Interviewer: The target is a FIST domain-containing protein from Novosphingobium: MMADTAQGKIIDAFKALFEADSDLSGIGIITDRSPDEAIADEEIPCIVISTEAWGFQNDFSQGQTRHELLINFEYIESSANVGIIGRKAQEVIAYMLAAIGSDPTLGGRLEDFDERDVAPPMDNGKSIGGSSLQGLCTFYTPRRDHFTIVGVGGATF

The starting nanobody, numbered sequentially along its chain, is: QVQLQESGGGLVAAGGSLRLSCAASGNISDFNNMGWYRQAPGKERELVASITSFGRTAYADSVKGRFTISRDNAKNTVYLAMASLKPEDTAVYYCAASRRWIGFYFRYNPDAYDYWGQGTQVTVSS

Computed backbone of the complex, before any changes:
């Protein structure tokens, strides 16, 4: 587990940011979950961080690649609480945005983070309910090296 | 008002293939989520496959590896390519769409989808 990709480093930085936030206390942060894997009862409540889309463009003159990574943050709670947790699901979205606002470059890793969309409180018709946030991360890597982030001020991560 | 129209259903032998189409009267680029559901007699309607406007797909375990969802914005159509069909795939297949983003873990709730087609019958004979 020596080589984390740039994308993995960004996801791990969001995980660390949320895990350190007192308003999100008690909510587990899950990364690297296959879309086909169920969320177990003991993992709830949680926020699942996943990639929706990824694109990039090489810059030959600078020897760098500019990345755009669309990330989903999905708050999941027991459906038994969905009717009561509509307000809670909205609060969790606000807490995630506030946590991101406290370090929107993730310590200089990102050029920008742009919140794009919110899915309002909803259940899955079965066992879970919650809400979702989607945002776009912009960052750079050296060309043909997707393991190193070239951050603000030339720092590397 | 947006209307969704399925086509391509029919009778096919086990092991065979079918391709379902869902034509929309509105521009499908306006739909953040589209999907295919199916309902067999006496059973609940279940998600078969979904696709986002960014092309992220998801499949029910029972069809994974055999079915492929795709969308063609130029033709304003969503497709379900079905291969290696089994008798248990027999059902009415419905196209569904939502303009709003549906979180990935909530795509199973049919109430999340605002627009539905009338359905097309797929029958797989043994």
């Amino acid at each position: 587990m020596m080589a984390d990709t740039a994308q993995g480093k960004i996801i791990d930085a969001f995980k660390a940011l949320f895990e350190a936030d007192s308003d999100l206390s008690g909510i587990g942060i899950i990364t690297d979950r296959s879309p086909d894997e169920a969320i177990a009862d003991e993992e709830i409540p949680c926020i699942v961080i996943s990639t929706e889309a990824w694109g990039f463009q090489n810059d030959f003159s600078q020897g760098q690649t500019r990345h755009e990574l669309l990330i989903n943050f999905e708050y999941i709670e027991s459906s038994a609480n969905v009717g009561i947790i509509g307000r809670k699901a909205q609060e969790v979205i606000a807490y995630m945005l506030a946590a991101i606002g406290s370090d929107p470059t993730l310590g200089g890793r990102l050029e920008d983070f742009d919140e794009r969309d919110v899915a309002p409180p909803m259940d899955n018709g079965k066992s879970i309910g919650g809400s979702s946030l989607q945002g776009l991360c912009t960052f750079y890597t050296p060309r043909r090296d997707h393991f190193t982030i070239v951050g603000v001020g030339g720092a590397t991560f | 008002q947006v209307q969704l129209q399925e086509s391509g259903g029919g009778l096919v032998a086990a092991g065979g293939s079918l391709r379902l189409s869902c034509a929309a009267s509105g521009n499908i680029s306006d739909f953040n989520n589209m999907g295919w559901y199916r309902q067999a007699p006496g059973k609940e309607r279940e998600l078969v496959a979904s696709i986002t406007s960014f092309g992220r797909t998801a499949y029910a375990d029972s069809v994974k590896g055999r079915f492929t969802i795709s969308r063609d914005n130029a033709k304003n159509t969503v497709y379900l390519a079905m291969a290696s069909l089994k008798p248990e795939d027999t059902a009415v297949y419905y196209c569904a769409a939502s303009r709003r983003w549906i979180g990935f873990y909530f795509r199973y709730n049919p109430d999340a989808y605002d627009y539905w087609g009338q359905g097309t019958q797929v029958t797989v004979s043994s």

Designer: Every structure and binding change here is a computational prediction, not an observation.

Interviewer: Does pairing F104D with Y105M, in the nanobody's CDR3, weaken or strengthen binding?

Designer: It weakens predicted binding, so the starting design remains the parent. Both positions keep their backbone hydrogen bonds to target E74, but methionine loses the tyrosine's contact with target I39 and V48, and aspartate puts a negative charge beside E74. Either could outweigh the hydrogen bonds gained elsewhere.

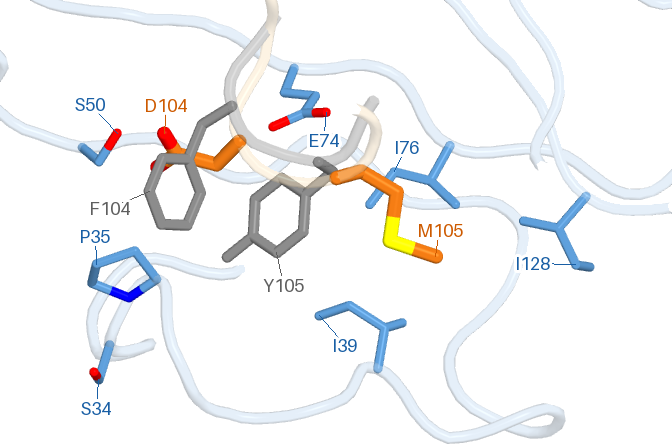
F104D and Y105M near target P35, I39, E74 and I76, with old side chains gray, new ones orange and target residues blue. Each close-up shows one of several predicted models, with close polar atoms joined by dashes; the description keeps to bonds found in a majority of the models.

Interviewer: How does I102V, also in CDR3, rank against the parent?

Designer: Level in predicted binding, and it isn't kept. Neither side chain steadily touches the target, so trimming a methyl group probably matters little.

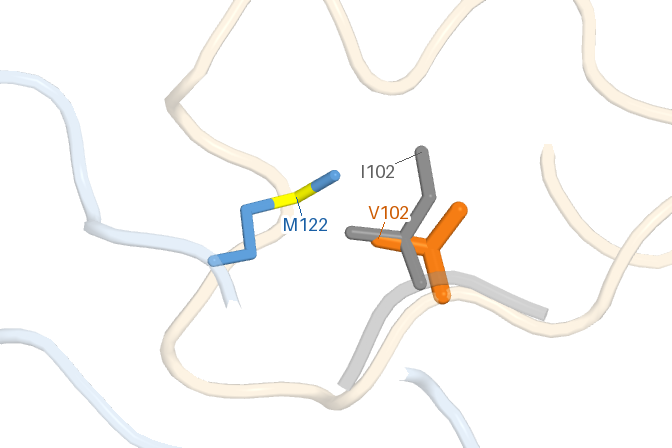
I102V with target M122.

Interviewer: Does the G103I candidate show enhanced affinity?

Designer: No, predicted affinity is greatly diminished. The CDR3 glycine only grazes the target, whereas isoleucine presses against its E74, M122, G130 and S131. Meanwhile, binder F106, N109 and A112 each lose contact with part of the target. The branched side chain probably crowds the loop out of place.

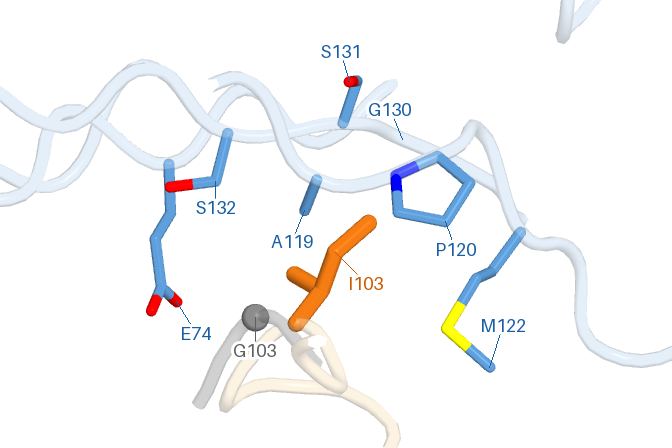
G103I among target E74, M122, G130 and S131.

Interviewer: Before I order F104R with F106N, do they hurt binding?

Designer: Yes, predicted binding suffers badly, and no reliable pose emerges. In the parent, F104 rests on target P35, while F106 lies across the target's M122 to N124 and I128 to G130. Losing both rings plausibly removes too much nonpolar surface, though I can't divide the blame.

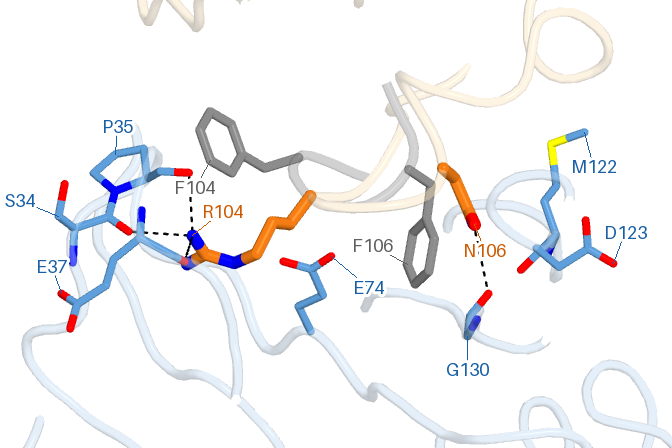
F104R and F106N with target P35, E74, M122 and D123.

Interviewer: What's the verdict on S29Y with F106M?

Designer: Favorable: modelled binding is stronger, and this becomes the parent. Position 29, in CDR1, has no steady target contact either way. M106 keeps the contacts with target M122, D123, N124 and G129 while giving up I128 and G130. Flexible methionine may fit more comfortably, but the contacts don't explain the gain or show which mutation supplies it.

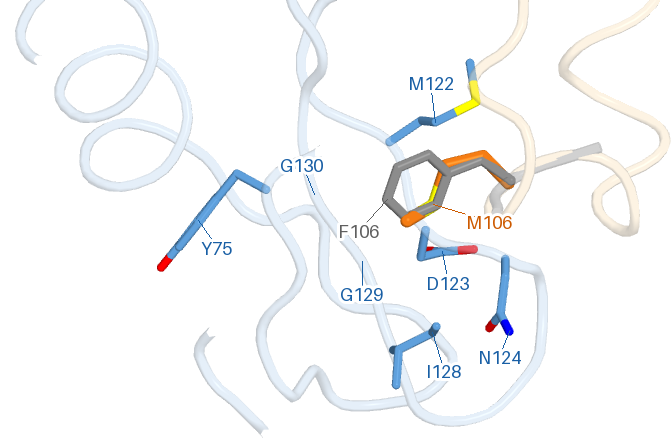
F106M beside target M122, D123, N124 and G129.

Interviewer: Do T52S and F54I, in CDR2, strengthen or weaken binding?

Designer: They weaken it sharply in the prediction, leaving no dependable pose. Binder T52 hydrogen-bonds to target E52, and F54 covers target E52, A53 and L70. Serine keeps the hydroxyl and isoleucine stays hydrophobic, so the threonine's methyl or the ring's flat shape may matter.

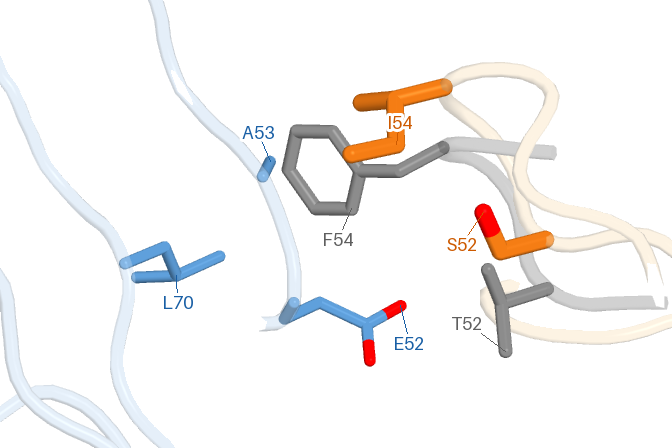
T52S and F54I with target E52, A53 and L70.

Interviewer: Where does N32K rank against the parent?

Designer: Above it in predicted binding, so it's carried forward. The CDR1 asparagine hardly reaches target D117, whereas the longer, positively charged lysine forms a salt bridge with it. As the only mutation here, it earns the credit, probably through that charge pairing.

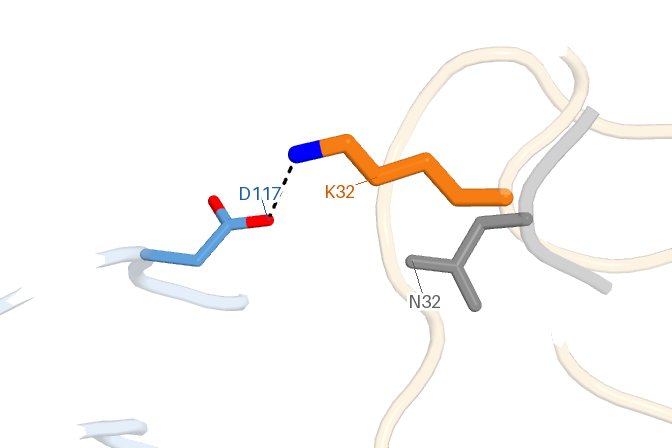
N32K with target D117.

Interviewer: Does S53L with R99H enhance affinity?

Designer: No, computed affinity is comparable, and the parent stays. Neither position 53 in CDR2 nor 99 in CDR3 has a steady target contact before or after, which may explain the tolerance.

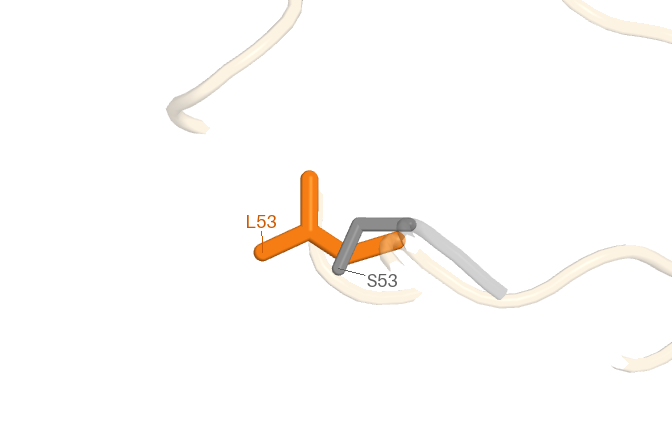
S53L, with no target residue close enough to draw.

Interviewer: Would ordering R56S with M106H cost me binding?

Designer: Yes, a great deal, the model predicts. In CDR2, serine still hydrogen-bonds to target E52 but loses the arginine's salt bridge there and its hydrogen bond to target S50. H106 gains a hydrogen bond to the backbone of target Y75 but lets go of D123, N124 and G129. Binder K64 also loses its salt bridge to target D36, and N109 a hydrogen bond to D123, suggesting the disturbance spreads.

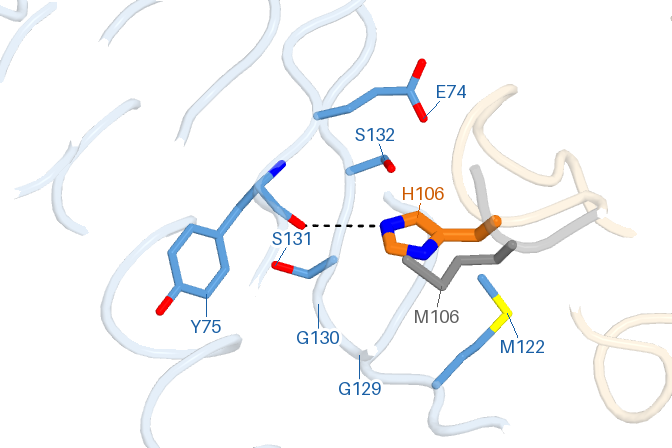
M106H near target Y75, M122 and G130.

Interviewer: What's the verdict on Y105K with M106R?

Designer: Very unfavorable: predicted binding is far weaker, with no trustworthy pose. The parent's Y105 covers target I39, V48 and I76, and M106 lies against target M122. Charged side chains probably suit those nonpolar surfaces poorly, even on a target rich in acidic residues.

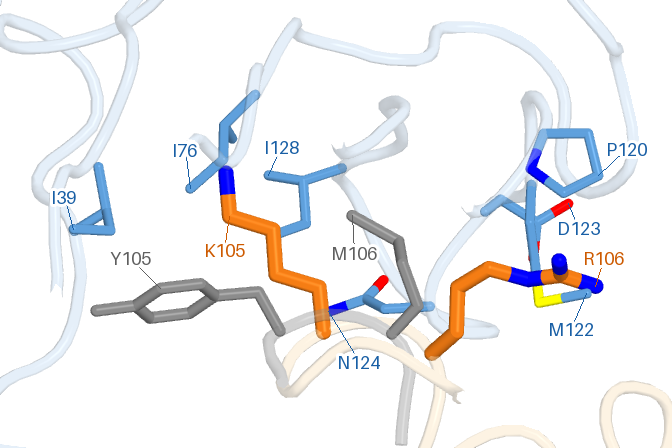
Y105K and M106R laid onto the parent's pose, near target I39, I76, M122 and D123.

Interviewer: Does Y105G alone weaken or strengthen binding?

Designer: It greatly weakens predicted binding, and the model can't settle on a pose. Glycine could still offer a backbone hydrogen bond to target E74, but nothing to cover I39, V48 and I76. It may also loosen the loop. This candidate isolates the tyrosine's importance.

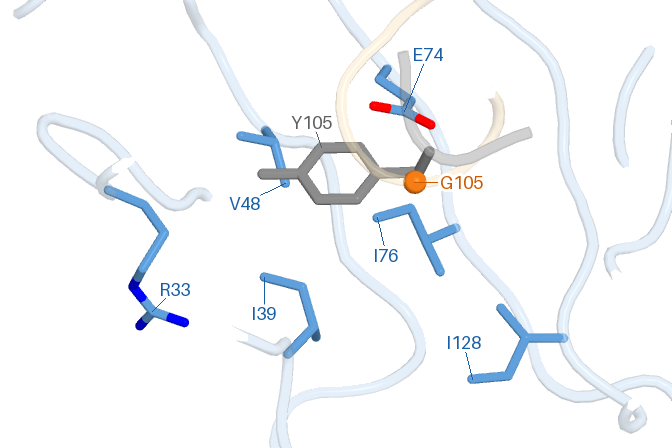
Y105G with target I39, V48, E74 and I76.

Interviewer: How should G103P with R107V be ranked?

Designer: Above the parent in the prediction, and both mutations are kept. Proline nestles against target E74, A119, M122 and S132, where glycine made only glancing contact. Valine gives up the arginine's faint touch on target P35. Binder N109 gains contact with target G125, while A112 leaves M122. Compact proline may fill the space and stiffen CDR3 without isoleucine's apparent crowding, but its share isn't separated from valine's.

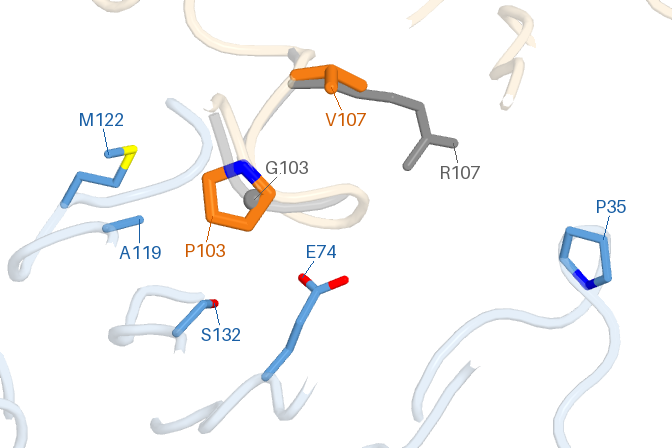
G103P and R107V with target P35, E74, A119, M122 and S132.

Interviewer: Does R56E with Y105N show enhanced affinity?

Designer: No, expected affinity is far lower, without a credible pose. Glutamate puts a negative charge where arginine paired with target E52, and small, polar asparagine is a poor substitute for tyrosine against target I39, V48 and I76. Either could be responsible.

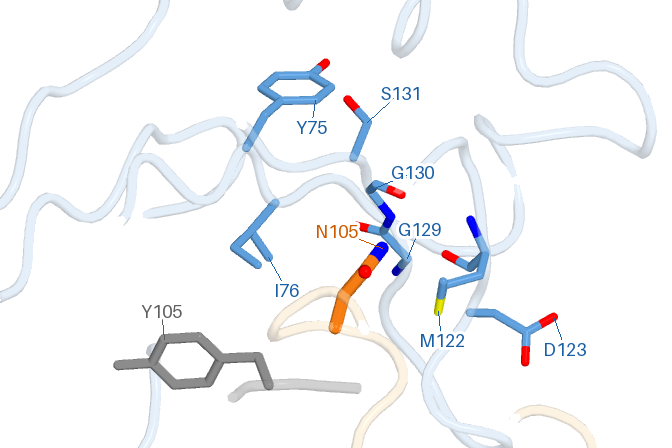
Y105N laid onto the parent's pose, near target Y75, I76 and M122.

Interviewer: Before P103D with Y105G goes on my order sheet, does it hurt binding?

Designer: Yes, predicted binding suffers severely, and the pose is unresolved. Aspartate replaces the proline that sat against target E74, A119, M122 and S132. But Y105G was already very damaging alone, so this says little about position 103.

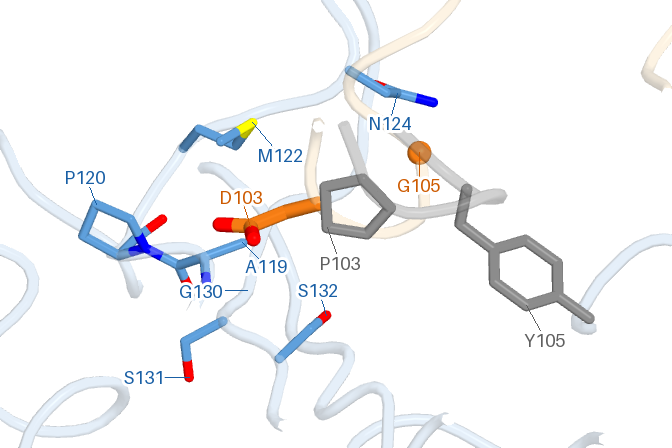
P103D and Y105G laid onto the parent's pose, near target A119, M122 and S132.

Interviewer: And the verdict on P103D with N109D?

Designer: Strongly unfavorable in the model, again with no reliable pose. Binder N109, in CDR3, hydrogen-bonds to both the side chain and backbone of target D123, and aspartate lacks its donor group. In the parent's pose, the new negative charges would face target E74 and D123, so repulsion is plausible at either site.

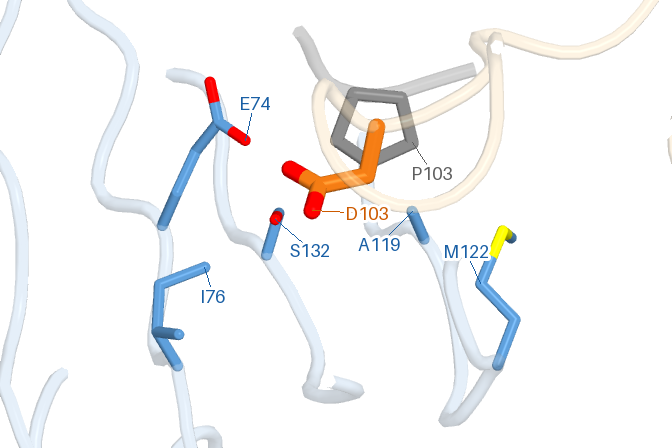
P103D laid onto the parent's pose, near target E74, A119, M122 and S132.

Interviewer: Does P103G with M106S strengthen or weaken binding?

Designer: It weakens computed binding by a wide margin. Glycine goes back to skimming the target, and serine keeps only target M122, losing D123, N124 and G129. Binder N109 also slips off target G125. Earlier parents managed with glycine, so I suspect serine contributes, though it isn't tested alone.

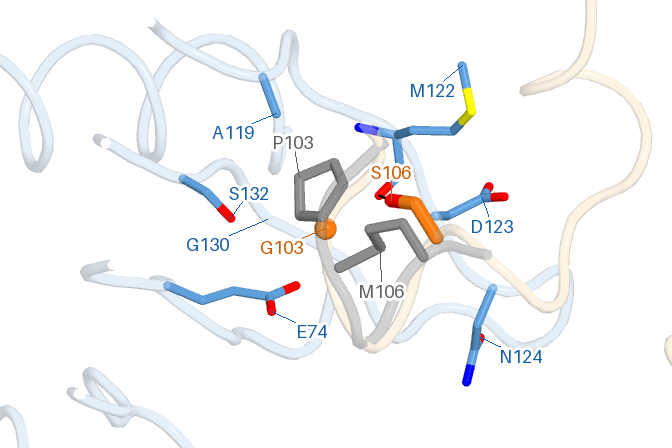
P103G and M106S with target E74, A119, M122, D123 and N124.

Interviewer: Where does R56V with P103L rank?

Designer: Far below the parent in predicted binding, with no convincing pose. Valine can't reproduce the arginine's bonds to target S50 and E52. Leucine may overfill the space by target E74 and M122, as isoleucine seemed to, but the two effects can't be separated.

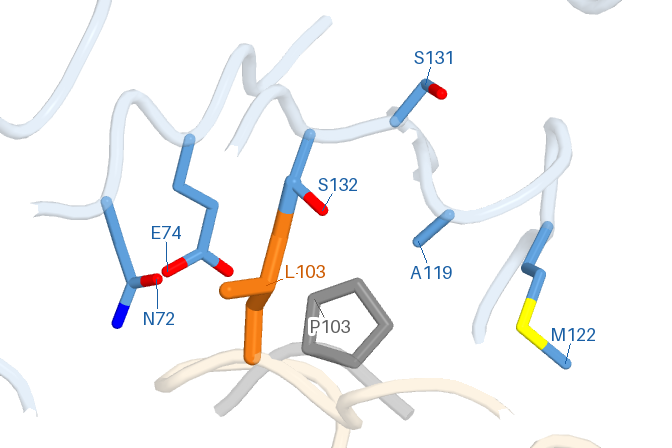
P103L near target E74, A119, M122 and S132.

Interviewer: Which design comes out best overall?

Designer: The one carrying S29Y, N32K, G103P, F106M and R107V. It has a confidently modelled interface and is predicted to bind far better than the start: QVQLQESGGGLVAAGGSLRLSCAASGNIYDFKNMGWYRQAPGKERELVASITSFGRTAYADSVKGRFTISRDNAKNTVYLAMASLKPEDTAVYYCAASRRWIPFYMVYNPDAYDYWGQGTQVTVSS

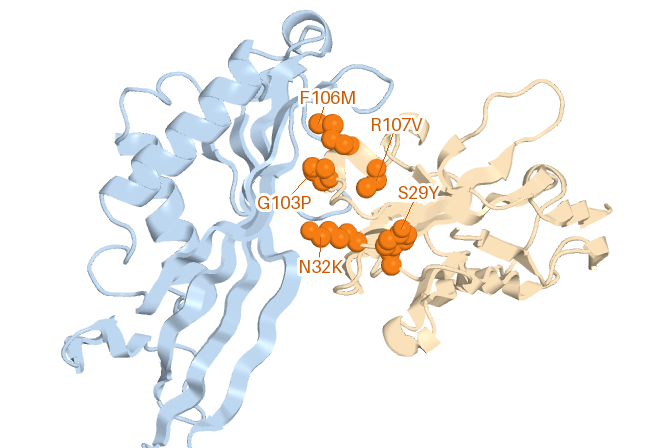
The final complex, target pale blue and binder pale orange, with side chains that differ from the start as orange spheres.

Interviewer: What does this target want from a binder?

Designer: The predictions favor a close-fitting, largely nonpolar CDR3. That means tyrosine at 105 over target I39, V48 and I76, and methionine or phenylalanine at 106 by M122, with methionine in the best design. Position 103 suits something compact, like proline or glycine. Binder F104 rests on target P35, and the backbones of 104 and 105 bond to E74. W101 spans the target's strands around A119 and S132, although no candidate tests it.

Around that core, the predictions favor partners for the target's acidic residues: K32 for D117, T52 and R56 for E52, framework K64 for D36, and N109 for D123, with F54 covering target A53 and L70. They disfavor losing Y105 or adding bulk at 103. From paired mutations, they also argue against polar or charged side chains at 106, replacing R56, and placing negative charge near the target's own.